# A minibinder against the helix and strand surface of YhbY

The binder covered a patch of the bacterial RNA-binding protein YhbY where a helix ran through a short loop into a strand, with the target's N-terminal segment nearby. The binder itself was a helical miniprotein of 80 residues.

Target sequence: MLTKKEMRYLRGLSNKLKAQYQLGKNEITDSFLSLLEKALVAKELIKVHVLQSVDKEVTSLALDVASRLNATVVETKGKTFTLYRQNVKEPKIKFPR

Starting binder sequence: GRRAAIDTVLAKEREYLREGVPPGYHGILVGLVKEIVRKLRNAKNAAEVEDIFKRAMRALQNYKSLMDAKEEELAEAAHN

Predicted complex (target, then binder):
Amino acid sequence: MLTKKEMRYLRGLSNKLKAQYQLGKNEITDSFLSLLEKALVAKELIKVHVLQSVDKEVTSLALDVASRLNATVVETKGKTFTLYRQNVKEPKIKFPR
Amino acid sequence: GRRAAIDTVLAKEREYLREGVPPGYHGILVGLVKEIVRKLRNAKNAAEVEDIFKRAMRALQNYKSLMDAKEEELAEAAHN
């Protein structure tokens, strides 16, 4: 479980992230989840952009994707959401202190 | 089991609604809980129930974290 301090740190990092992954009209597919799974293993923190053609509410989509990937939703902002999942074997992100 | 898992999820929904939710968060919670309960009712065995329940509790934790962050944002804005 992430502390409030750790969440605040991740939100700071999220501000610098590019949204390299896009969720489109086909919504949450197995291939999209597989792509994000690999991204989480490699980077631990990723940002997803929900295309304007998707009518569903961004927070609901974030909660759904995160539950399928066993990830934390760091924040939602406009049409983006940021996911975090620690790579327990090879942690990448180092929290202060 | 299944019944206990459903009761726990529904109890969390009641808890969050009683605390009050920020604008736009009521529908998100109700929809999330409806889907979780549907999955738990359709689970074929105890292992499936446990897997669905673990993911459900994570989703509810994520919901709570986002809800709290929104409340903090609104409170900060109101201070001006």

All structures and rankings here were computed predictions, with no measured affinities behind them. Each variant was made from, and compared with, the best design so far, called the incumbent.

At the start, the binder's third helix supplied most contacts. Its Arg58 hydrogen-bonded to target Asn70, Asn62 bonded to the backbone of target Ala71 and Val73, Tyr63 lay against target Leu63, and Leu66 rested on target Val73 and Glu75. From the second helix, Ile28 met target Glu57 and Thr59.

## Between the target's helix and strand

Ala59Ile/Leu66Phe ranked far lower than the start. Binder Ala59 had only grazed target Leu63 and Ser67, while Leu66 had sat on the strand. With both enlarged, the binder could not be placed reliably. Crowding was a plausible cause, but neither change could be blamed alone.

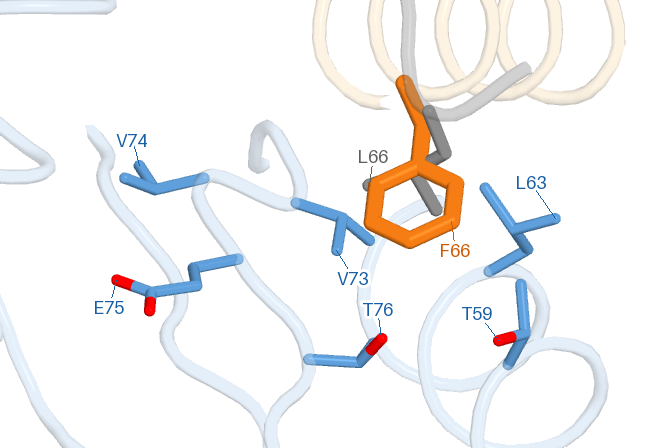
Leu66Phe near target Leu63, Val73 and Glu75, with the old side chain gray, the new one orange and target residues blue. These views use one predicted model apiece and draw its polar contacts as dashes; only those that persist from model to model count as bonds in the text.

Ala59Gln ranked lower. Glutamine made fuller contact with target Ser67 than alanine had, but a long polar side chain may have fitted poorly where the two helices approached each other.

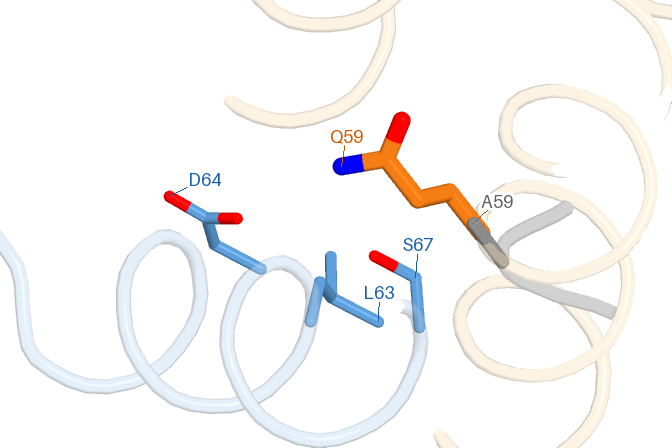
Ala59Gln beside target Leu63, Asp64 and Ser67.

With Asn62Glu, the design ranked far lower. Glutamate kept the hydrogen bond to the backbone of target Val73 but lost the one to Ala71. An amide can both donate and accept hydrogen bonds, whereas a carboxylate only accepts and is costly to bury, which probably mattered here. New bonds from binder Arg58 to target Ala71 and Thr72 did not compensate.

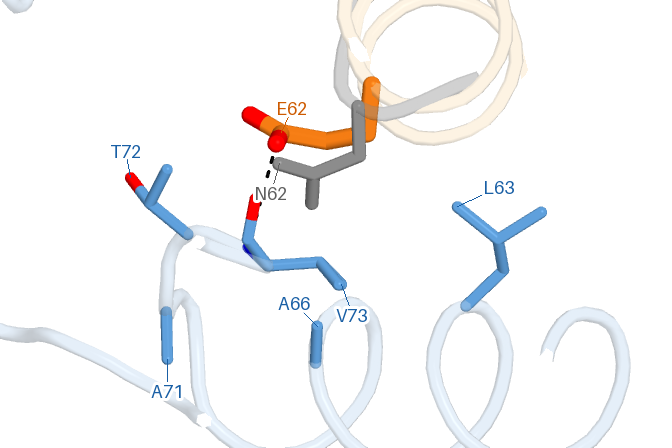
Asn62Glu with target Ala71, Thr72 and Val73.

Tyr25Asn, in the second helix, ranked far lower. Tyrosine had brushed target Thr59, and asparagine found no lasting partner, although binder Lys70 gained a hydrogen bond to target Thr76. These modest differences did not explain so large a drop.

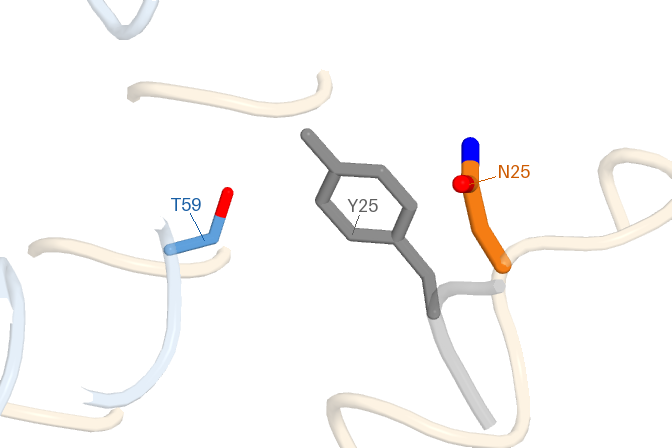
Tyr25Asn near target Thr59.

The Asn62Gln variant ranked lower. Glutamine preserved both bonds to the target backbone but no longer packed against Val73, suggesting that its extra methylene spoiled the fit. Elsewhere, binder Arg58 shifted its bond with target Asn70 to that residue's backbone, and binder Arg55 gained one to the backbone of target Ser67.

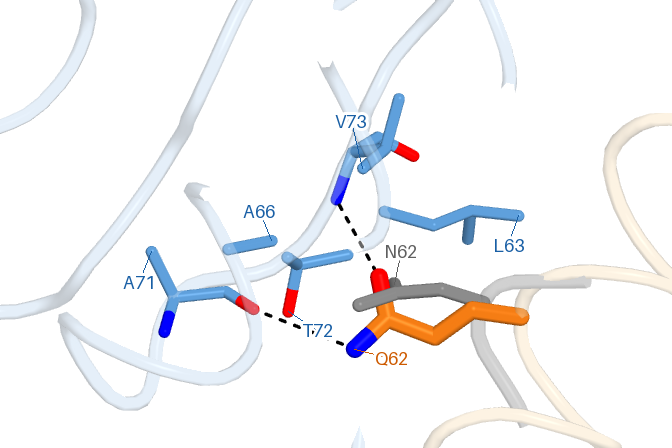
Asn62Gln alongside target Ala71, Thr72 and Val73.

Leu66Met ranked far lower than the incumbent. Methionine still touched target Val73, but left Glu75 for Thr59 and Leu63 on the target helix. Branched leucine may have suited the strand better than this more flexible chain, despite their similar hydrophobicity.

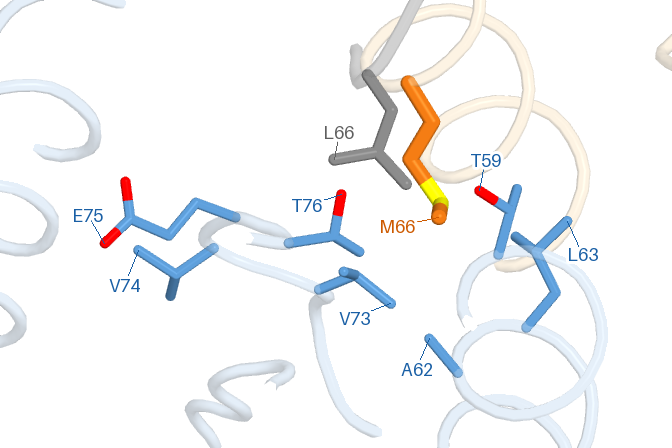
Leu66Met among target Thr59, Leu63, Val73 and Glu75.

Asn62Ile produced a lower ranking. Isoleucine lay against target Leu63, Thr72 and Val73, but its side chain could not bond to the backbone. Binder Tyr63 also lost contact with target Leu63, and the hydrogen bonds of binder Arg55 and Arg58 rearranged. The new packing apparently fell short of repaying the losses.

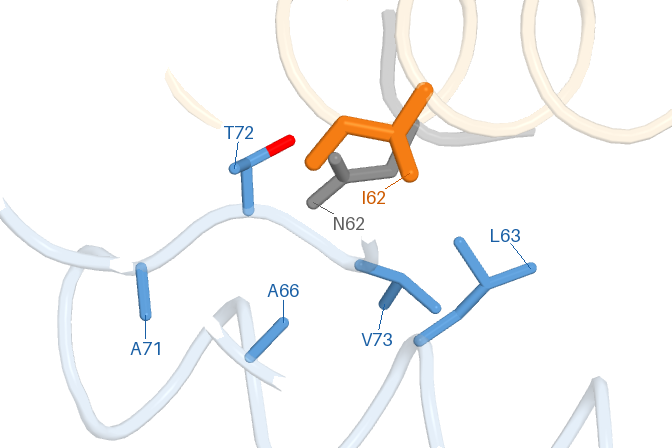
Asn62Ile with target Leu63, Thr72 and Val73.

Ala59Ser/Asn62Val ranked about level with the start, which remained the incumbent. Serine, like alanine, only skimmed target Leu63 and Ser67. Valine met the same target residues as isoleucine had, also without backbone bonds, so those bonds were not indispensable. Either its smaller size or the accompanying serine could have made the difference.

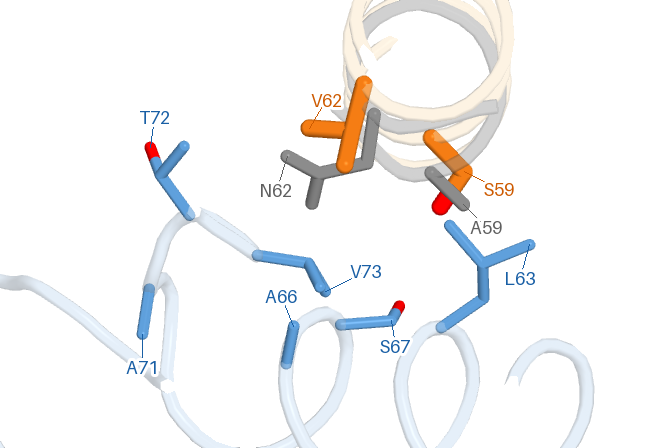
Ala59Ser/Asn62Val near target Leu63, Ser67, Thr72 and Val73.

Asn62Ser/Leu66Glu ranked far lower, and no dependable binding arrangement emerged. Serine may have been too short to bridge the target backbone, while glutamate put a negative charge where leucine had met target Val73 and the acidic Glu75. The pairing left their separate effects unknown.

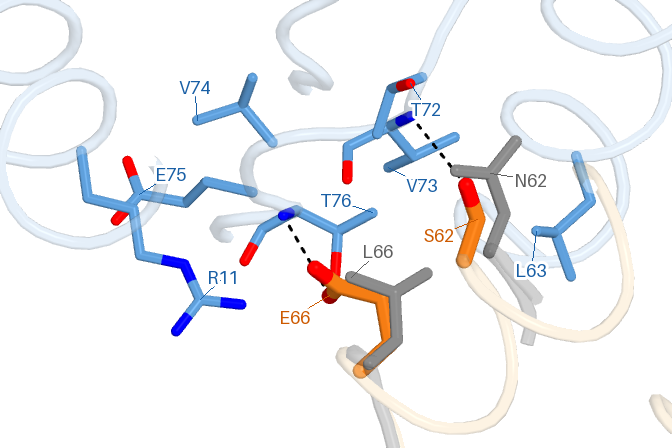
Asn62Ser/Leu66Glu with target Arg11, Thr72, Val73 and Glu75.

For Asn62Phe/Leu66Thr, the ranking was far lower. The binder's placement was again uncertain, leaving no contacts to interpret. A bulky ring had replaced the small amide and a shorter polar residue the leucine, and either might have disrupted the fit along the strand.

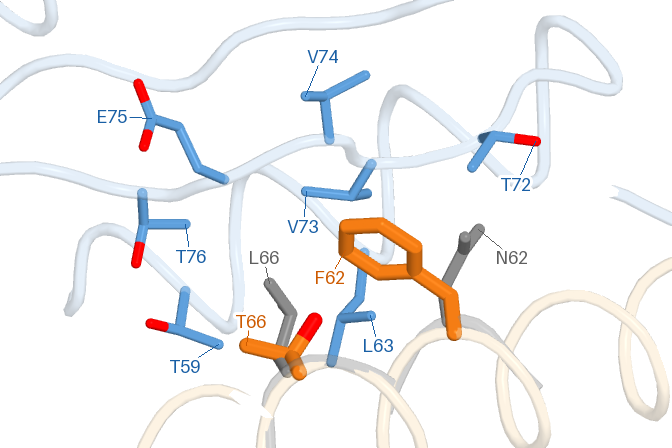
Asn62Phe/Leu66Thr laid onto the earlier design's pose, near target Leu63, Thr72, Val73 and Glu75.

## The target's N-terminal segment and helix face

Ser65Leu ranked higher and became the incumbent. Serine had scarcely reached target Met7 and Arg11, whereas leucine settled against Met7. Covering that nonpolar side chain probably extended the hydrophobic interface.

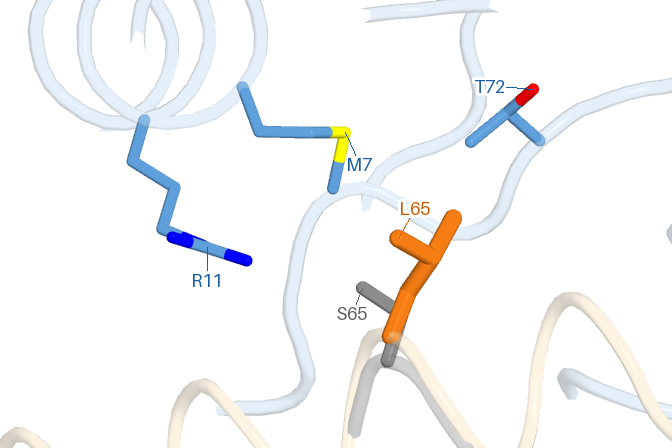
Ser65Leu beside target Met7, Arg11 and Thr72.

Tyr63Leu, added to that design, ranked higher and was carried forward. Both the old and new side chains rested on the target's own Leu63. Leucine may have fitted more snugly, though the unchanged contact offered no clear explanation.

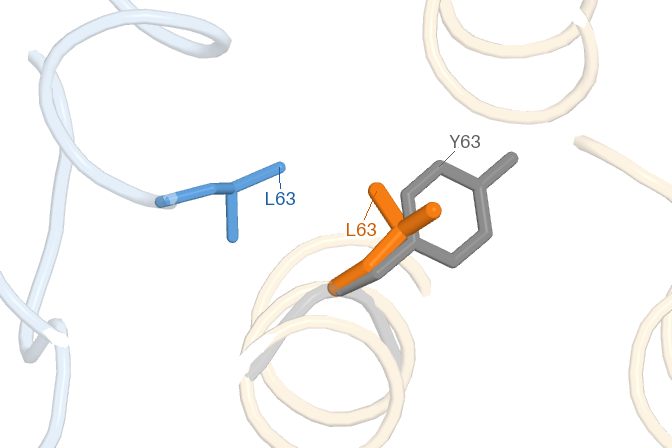
Binder Tyr63Leu opposite target Leu63.

Ile28Ala/Asn62Tyr ranked far lower. Alanine retained target Thr59 but lost Glu57. Tyrosine gave up the bonds to target Ala71 and Val73, reaching instead to Met1, Leu2 and Met7 and bonding to the Leu2 backbone. The whole binder shifted, its Tyr25 engaging target Thr59 and Thr76 as its Arg55 and Arg58 left target Ser67. The large ring may have forced this movement, but it was not tested alone.

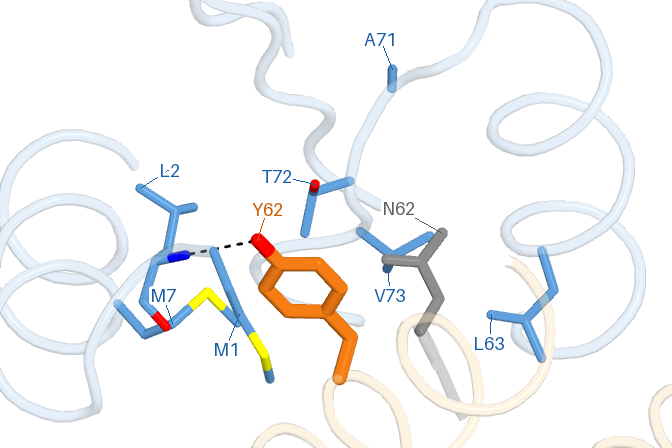
Asn62Tyr with target Met1, Leu2, Met7 and Thr72.

Ile28Leu left the ranking essentially unchanged and was not kept. Leucine held on to target Thr59 and exchanged Glu57 for Ser60, suggesting that either branched shape could serve here.

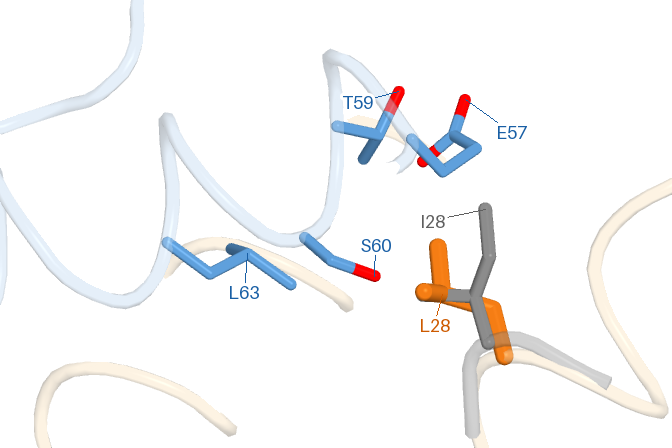
Ile28Leu near target Glu57, Thr59 and Ser60.

Leu65Gln ranked about even with the incumbent, so leucine stayed. Glutamine maintained contact with target Met7 and added a hydrogen bond to the backbone of target Leu2. Taken with the original serine, this suggested that reaching Met7 mattered more than being strictly nonpolar.

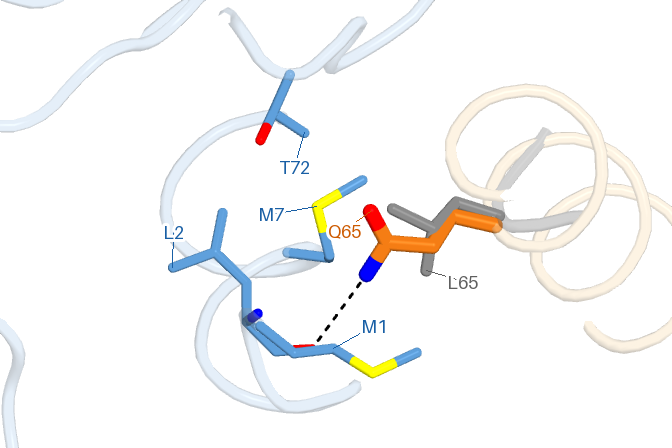
Leu65Gln beside target Met1, Leu2 and Met7.

## The rim of the interface and beyond

Arg55Tyr/Arg58Val ranked higher, and both changes entered the incumbent. Binder Arg55 had touched target Ser67 while holding its positive charge near target Arg68. Tyrosine instead lay across target Asp64, Ser67 and Arg68, hydrogen-bonding to Asp64 and, through its own backbone, to Ser67. Valine kept arginine's contact with target Ser67 but lost Asn70, and the backbone of binder Ala59 gained a bond to Ser67. Reduced repulsion and closer packing were both plausible causes, although neither change was isolated.

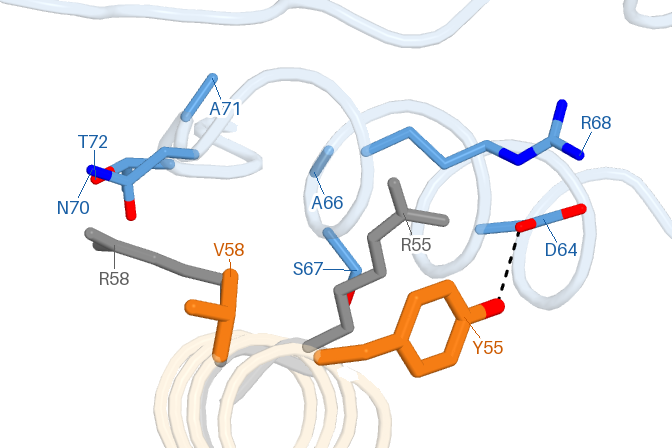
Arg55Tyr/Arg58Val with target Asp64, Ser67, Arg68 and Asn70.

Gln61Phe ranked about the same and was set aside. Phenylalanine turned a glancing touch on target Met1 into fuller contact, but a chain terminus is often mobile and may have offered little to grip.

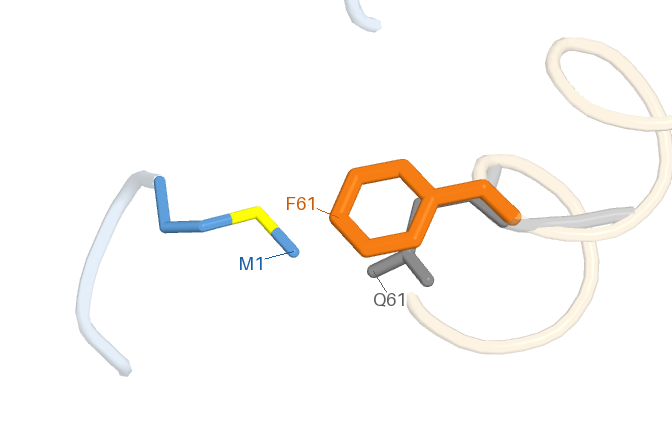
Gln61Phe next to target Met1.

Glu15Ser made no appreciable difference to the ranking, and the incumbent stood. Neither residue at this first-helix position had a persistent contact with the target, consistent with the neutral result.

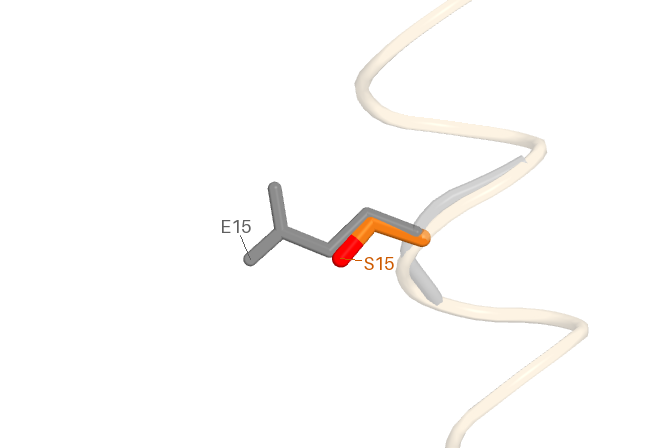
Glu15Ser, with no target residue close enough to be drawn.

## The interface as a whole

The best design carried Arg55Tyr/Arg58Val/Tyr63Leu/Ser65Leu and ranked far higher than the start. Its confidently predicted interface also included salt bridges from binder Glu72 to target Arg8 and Arg11, which no variant tested directly.

Final binder sequence: GRRAAIDTVLAKEREYLREGVPPGYHGILVGLVKEIVRKLRNAKNAAEVEDIFKYAMVALQNLKLLMDAKEEELAEAAHN

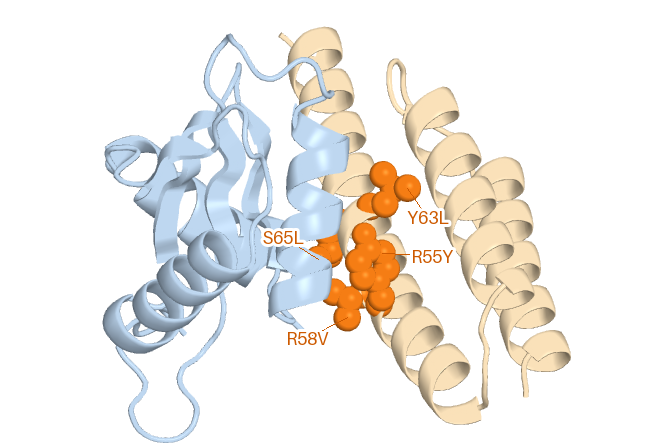
The final complex, with the target pale blue, the binder pale orange and side chains that differ from the start as orange spheres.

The predictions favored an interface carried by the binder's third helix. Along the target strand, they preferred leucine at binder position 66 and a compact residue at 62, either asparagine bonding to the backbone or valine when paired with Ser59. Against the target helix, they favored a small residue at binder position 59, leucine at 63, and Tyr55 together with Val58 in place of two arginines. Binder position 65 did best with a side chain long enough to reach target Met7. On the second helix, isoleucine or leucine served at 28, and Tyr25 was worth retaining despite its light contact.

The predictions argued against glutamate, glutamine or isoleucine at binder position 62, glutamine at 59, methionine at 66 and asparagine at 25. Aromatic rings at 62 and the other replacements of Leu66 also appeared best avoided, though that evidence came only from paired changes.